# A minibinder against the helices of FliE

The starting design is a 69-residue minibinder, two helices joined by a proline-rich loop, that lies along the helices of the flagellar hook-basal body complex protein FliE from Alphaproteobacteria. Every structure and binding outcome here comes from computation, not experiment.

Target sequence: MKPTLTNLKPTTISSPTNQNQIKDIQEDVVSLTPKINYQEDKNFLENIQSAIQDVSDNQVKSAELTKNFELGIENDLTKVMIQQQIASLGFQMTLNVRNKVLSAYKDIINMPV

Starting design: SKKKERLIKLLKAVLNLLDKVLGNPAFPPPPPPPPPPQPPSPSAQKLVKDADALIKEVPEFKKEAAKHH

Predicted structure:
């Protein structure tokens, strides 16, 4: 029996808040880590996210064409198969990139010292 | 060390984005046999190119760190 009512409290936290603490954090931030190439890093991540979204859109497009072919709405089998191959290559390339990124991540966090 | 922390953050962020899309349930099982070979999409090529640029920073960092015995 679950008691409880879900209670979810306000985990939402309170971010809050700590305005007092913000002075200390602000000093850390100014000290550095974010400032150094921060804008370039944000732009880079946005470019990665955009490319990933476009790959995902190709997967959705392939699934819709396949469904429409099964329903008889789409009759051009070559079109369906081409889109399926594009989506499959995109998935394989994305998986390969992920494995390389994971390997590079493991390398740098495992550096001695 | 700030460069190391930057690389760790970027690699983790990219890894999280890639894992999110690869775990998407809209990715269906592999399709039937392919038609004539098709080139990769431009977006897939861009993803590979951008990620490779970040990945190459790791060995350069390791080489630089090794110079500081």

Binder helix 1 runs from target I108 to target F91, with salt bridges from binder R6 and D19 to target D41 and R98, respectively. The loop passes target Q85, and helix 2 returns along target M93, V97 and A104 to M111.

Below, target residues are marked as such, and all others belong to the binder. Each variant is built on and compared with the parent sequence, the best design so far.

## The end of helix 1, the loop and the central face

L22A+A65L changes a leucine that rests against target F91, T94, L95 and R98, and an alanine that grazes target M111. Comment on the pair: it seems not to matter for predicted binding, and the parent stays. A22 keeps only target L95, while L65 merely brushes target M111 and V113. The broad contact of L22 may be dispensable, though compensation between the swaps is possible.

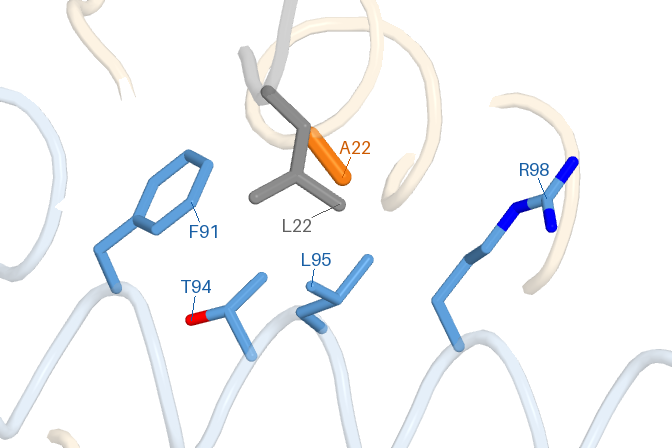
L22A beside target F91, T94, L95 and R98, with the old side chain gray, the new one orange and target residues blue. Only one of the repeated predictions is pictured each time, with dashes for its possible hydrogen bonds; only those that persist from model to model count as bonds in the text.

L11V+A44Y alters both helices, where L11 meets target A104 and Y105 and A44 meets target M93. Predicted consequence: greatly weakened binding, so neither swap is kept. The variant cannot be placed reliably on the target. Valine may fall short of its partners, or tyrosine may crowd a space sized for alanine.

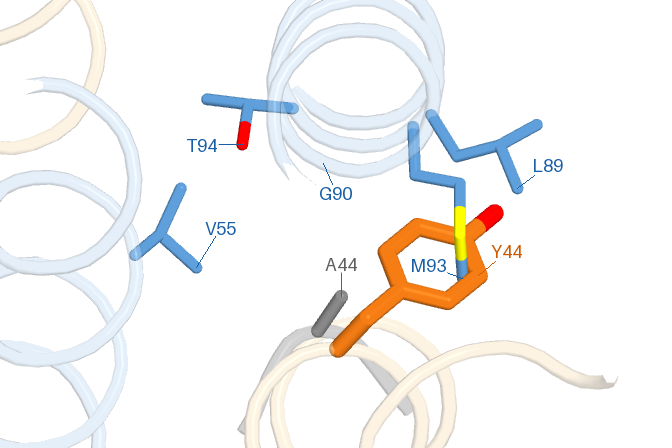
A44Y laid onto the parent's pose, with target V55, L89, G90, M93 and T94.

V21F+P35N replaces a valine touching target I52 and a loop proline touching target M81. Status: predicted affinity improves, and this variant becomes the parent sequence. F21 keeps target I52 and adds target V55, S56, F91 and T94, while N35 has no lasting partner. Elsewhere, N16 gains target L32 and F27 loses target F91. The new ring plausibly fills a largely nonpolar space between two target helices, although the swaps are not tested separately.

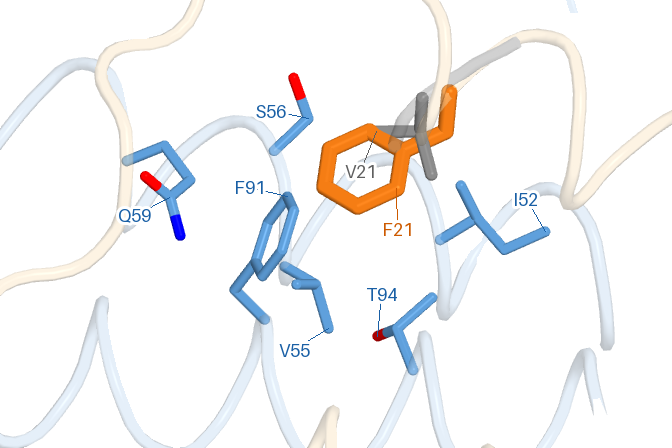
V21F among target I52, V55, S56, Q59, F91 and T94.

L18I+F27E+P28V+P34N combines a helix swap with three in the loop. L18 contacts target I52, V97, R98 and V101, F27 and more faintly P28 touch target Q59, and P34 meets target Q85. The set is a predicted gain for binding and becomes the parent sequence. I18 keeps only target R98, E27 skims target Q59, and V28 and N34 make no consistent contact. These sparser contacts do not explain the gain.

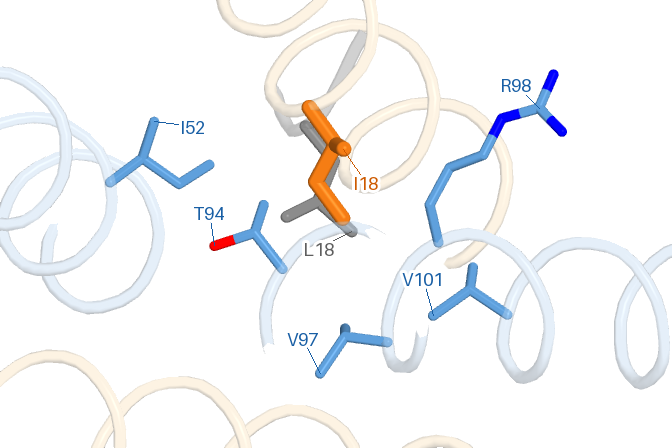
L18I with target I52, T94, V97, R98 and V101.

## Around the target's C-terminal end

K4R+K46R exchanges two lysines. K4 lies against target I108 and hydrogen-bonds to the backbone of target M111, while K46 only just reaches target N47. The way I see it, the pair is a non-event for predicted binding, and it is not kept. R4 stays on target I108 and bonds to the backbone of target I108 and I109, and R46 meets target A51. One backbone attachment apparently substitutes for another.

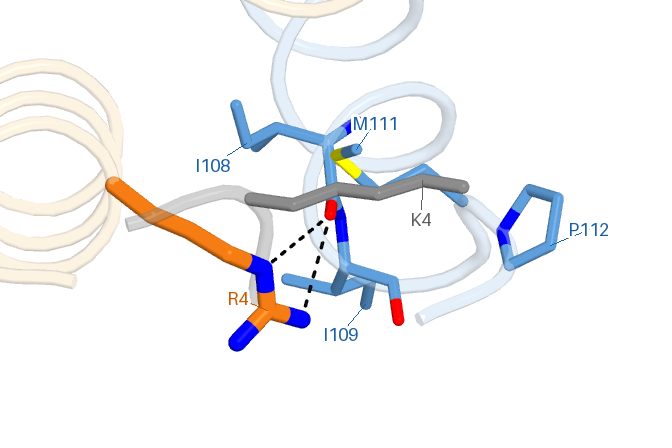
K4R beside target I108, I109, M111 and P112.

K4R+I18T repeats the swap next to target I108 and changes the isoleucine resting on target R98. Comment: this seems to make little difference to modelled binding, so the parent stands. R4 makes the same backbone bonds as before, and T18 touches target T94 and R98. Position 18 appears to tolerate a smaller, more polar side chain, perhaps because those neighbours have polar groups themselves.

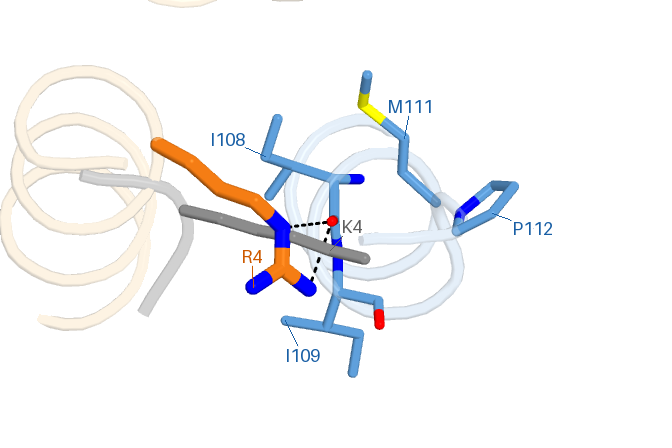
K4R in the K4R+I18T variant, with target I108, I109, M111 and P112.

K4W+K62R changes the same K4 along with K62, which touches target M111 and forms a salt bridge with target D107. Expected consequence: preserved binding, with no change of parent. W4 both contacts target I108 and bonds to its backbone, and R62 keeps the salt bridge. This suggests that position 4 can do without a positive charge.

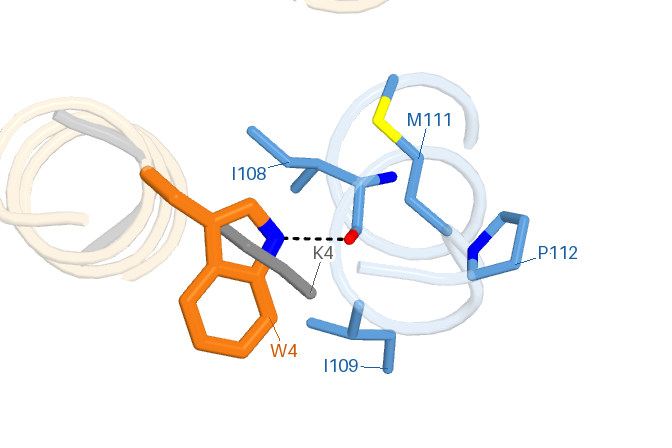
K4W beside target I108, I109, M111 and P112.

## Helix 2 and its neighbours

P40M+V58F replaces a loop proline lying on target L89 and M93 and a valine against target D107 and I108. Status: predicted affinity falls far below the parent's, and the variant is dropped. No dependable bound structure emerges. Phenylalanine may be too bulky at 58, or losing proline may loosen the approach to helix 2.

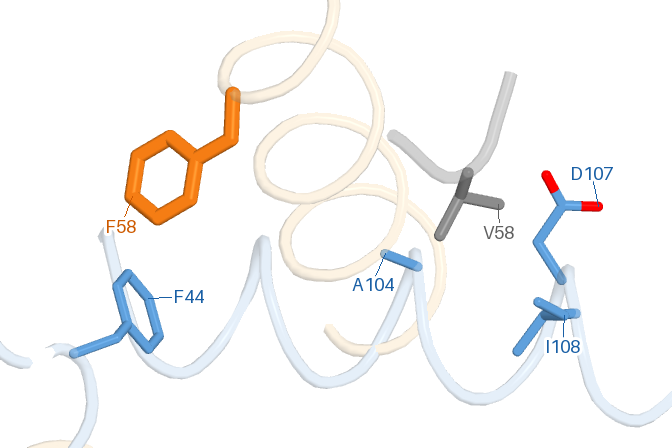
V58F laid onto the parent's pose, with target F44, A104, D107 and I108.

L15F+P29N+D52E+L54A spans the binder. L15 contacts target V101, L102 and Y105, P29 meets target S88 and F91, D52 grazes target K100, and L54 rests on target F44. The set is a large predicted loss for binding and is discarded. F15 touches target R98 and L102 but leaves target V101 and Y105, and N29 holds no regular contact. A54 still reaches target F44, and E52 gains a salt bridge with target K100. Disturbed nonpolar packing probably outweighs that new charge pair.

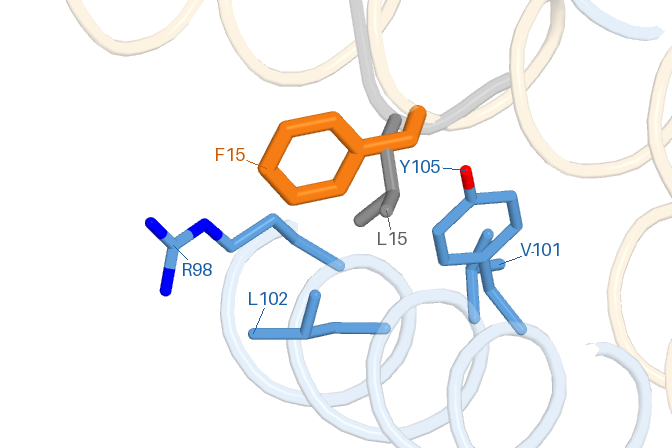
L15F with target R98, V101, L102 and Y105.

I18V+I55V shortens two isoleucines, the first on target R98 and the second on target K100, V101 and A104. As I read it, the pair is a non-event for computed binding, and the parent remains. Both valines keep those partners, and D52 gains a salt bridge with target K100. Each site seems able to spare a methyl group.

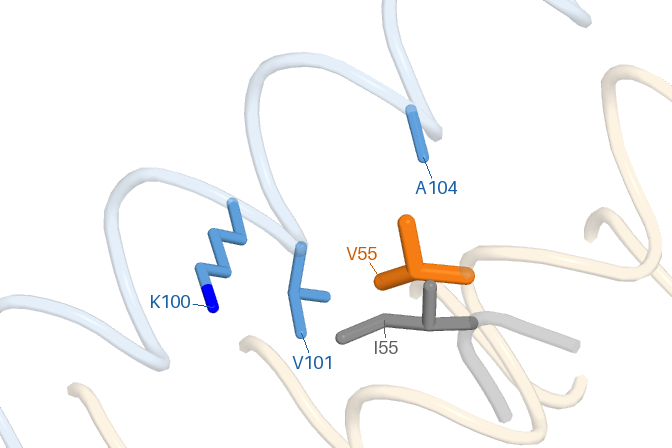
I55V against target K100, V101 and A104.

P40K+L54Q changes the proline on target L89 and M93 and the leucine on target F44. Comment: this seems to hurt predicted binding badly, and it is not carried forward. The variant finds no convincing placement. Both swaps bring polar groups to nonpolar partners, a likely cost. The earlier P40M variant also fares badly with a nonpolar replacement, so proline's shape may matter too.

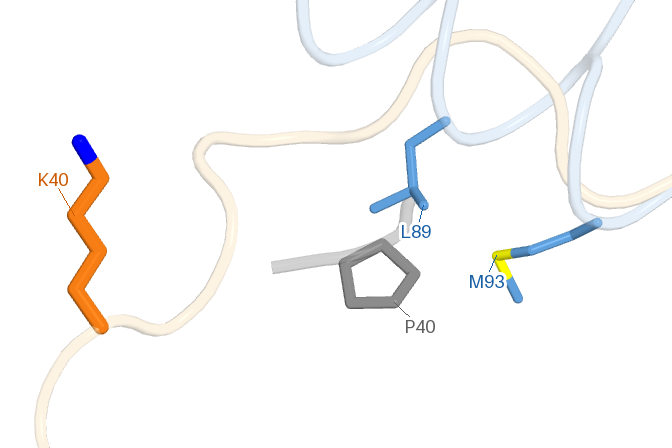
P40K laid onto the parent's pose, with target L89 and M93.

## Along the target's last helix

K4N+L15I alters the lysine at target I108 and M111 and the leucine on target V101, L102 and Y105. Predicted consequence: weakened binding, so the parent is retained. N4 loses the backbone bond and hardly reaches target I108. I15 keeps the leucine's partners, though elsewhere F21 loses target V55. Asparagine may be too short, but isoleucine's different branching could also contribute.

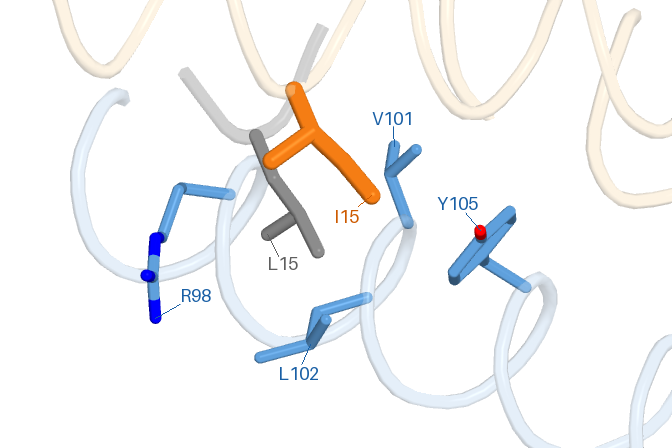
L15I with target R98, V101, L102 and Y105.

K4G+I55L+V58I+F61M changes that lysine and three helix 2 residues. I55 sits on target K100, V101 and A104, V58 on target D107 and I108, and F61 on target I108 and M111. Status: modelled affinity is diminished, and the set is left behind. G4 only brushes target I108, L55 keeps just target K100, I58 shifts to target A104, and M61 keeps just target M111. The shared retreat from target I108 is a plausible cause.

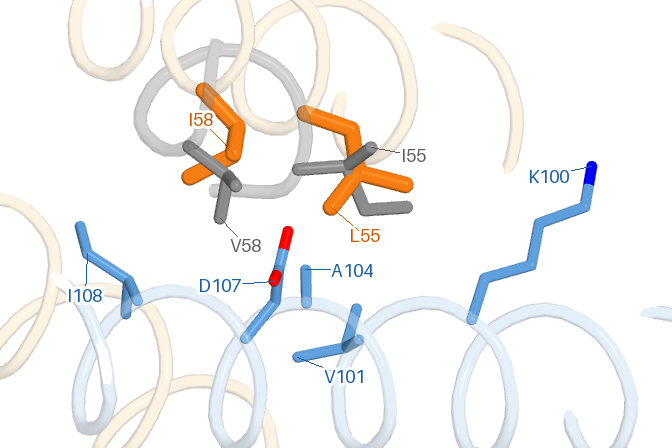
I55L+V58I with target K100, V101, A104, D107 and I108.

## The central face and the adjoining loop

L11R+A13M+L15F+L47D changes four nonpolar residues. L11 and L15 together cover target V101, L102, A104 and Y105, A13 touches target L45, and L47 sits among target I48, A51, I52 and T94. The way I see it, the set is a heavy loss for predicted binding, and it is dropped. There is no trustworthy complex to inspect. Burying charges at 11 and 47 is a likely penalty, though no single swap can be blamed.

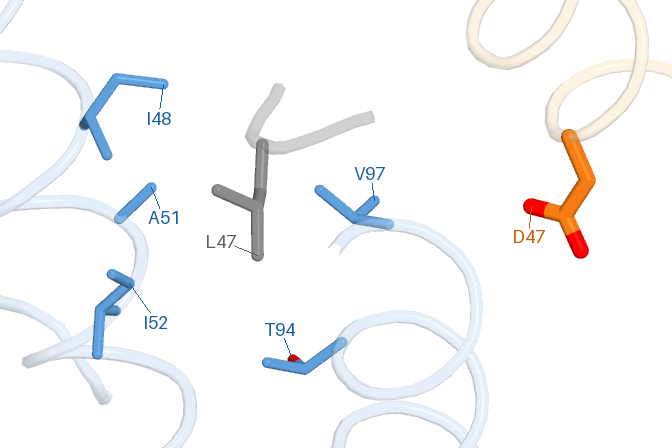
L47D laid onto the parent's pose, with target I48, A51, I52, T94 and V97.

K4R+Q38V changes the lysine beside target I108 and a loop glutamine touching target I82. Comment: the pair seems not to matter for expected binding, and the parent stays. R4 again bonds to the target backbone, while V38 moves to target Q85 and I86. This stretch of loop appears to have more than one acceptable resting place.

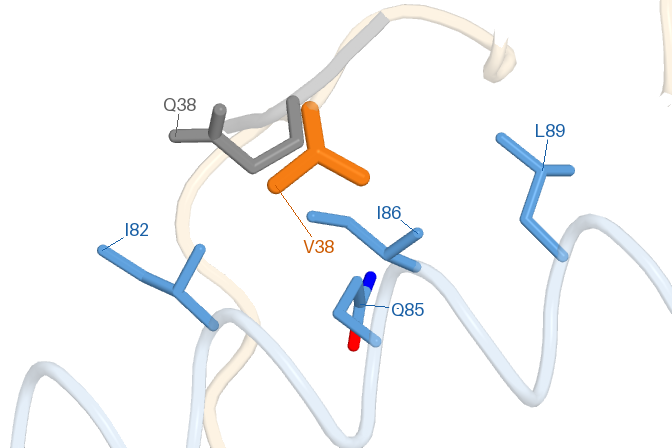
Q38V with target I82, Q85, I86 and L89.

R6K+L47R replaces the arginine paired with target D41 and the leucine among target I48, A51, I52 and T94. Predicted consequence: sharply weakened binding, and neither swap is kept. The bound arrangement is too uncertain to give contacts. Variants with either charge at 47 fare badly, which suggests a need for a nonpolar residue there, although R6K may share the blame.

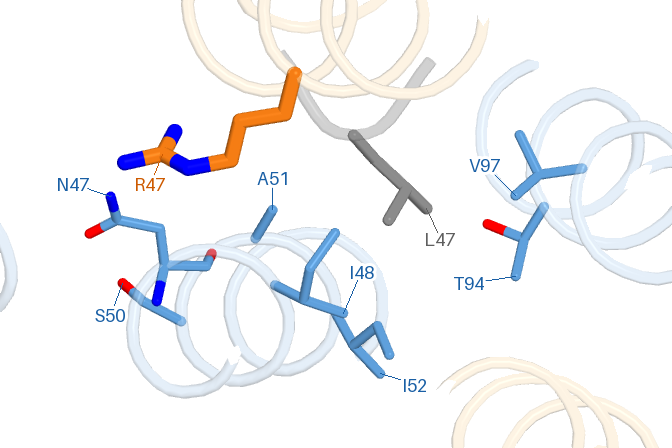
L47R laid onto the parent's pose, with target N47, I48, S50, A51, I52, T94 and V97.

## The whole interface

The best design carries L18I+V21F+F27E+P28V+P34N+P35N. It is predicted to bind far better than the start, with a confidently modelled interface.

Final design: SKKKERLIKLLKAVLNLIDKFLGNPAEVPPPPPNNPPQPPSPSAQKLVKDADALIKEVPEFKKEAAKHH

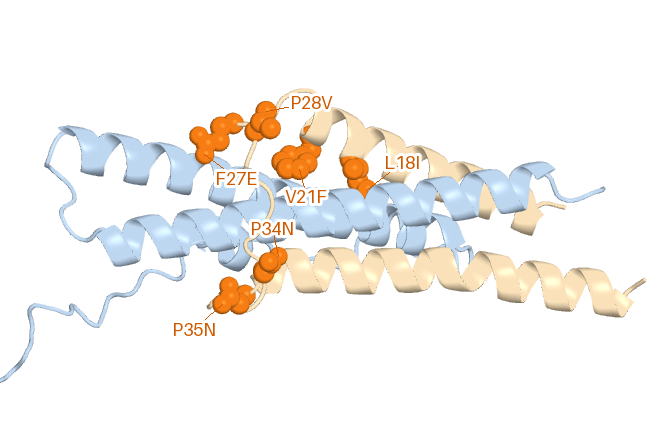
The final complex, with the target pale blue, the binder pale orange and side chains that differ from the start as orange spheres.

The predictions favor a continuous nonpolar face against FliE. That means an aromatic ring at binder position 21 between target I52 and F91, leucines at 11, 15, 47 and 54, a small residue at 44, isoleucine or valine at 55, and V58 and F61 around target I108. They also favor keeping P29 and P40, although several other loop prolines can go.

At the edges, the favored designs have a long hydrogen-bond donor at position 4 and salt bridges from binder positions 6, 19 and 62 to target D41, R98 and D107, respectively. Positions 18, 38 and 46 appear more permissive. Because every variant combines swaps, these preferences remain inferences. The predictions argue against charged or polar groups at 11, 47 and 54, aromatic bulk at 15, 44 and 58, and changes that pull the binder away from target I108.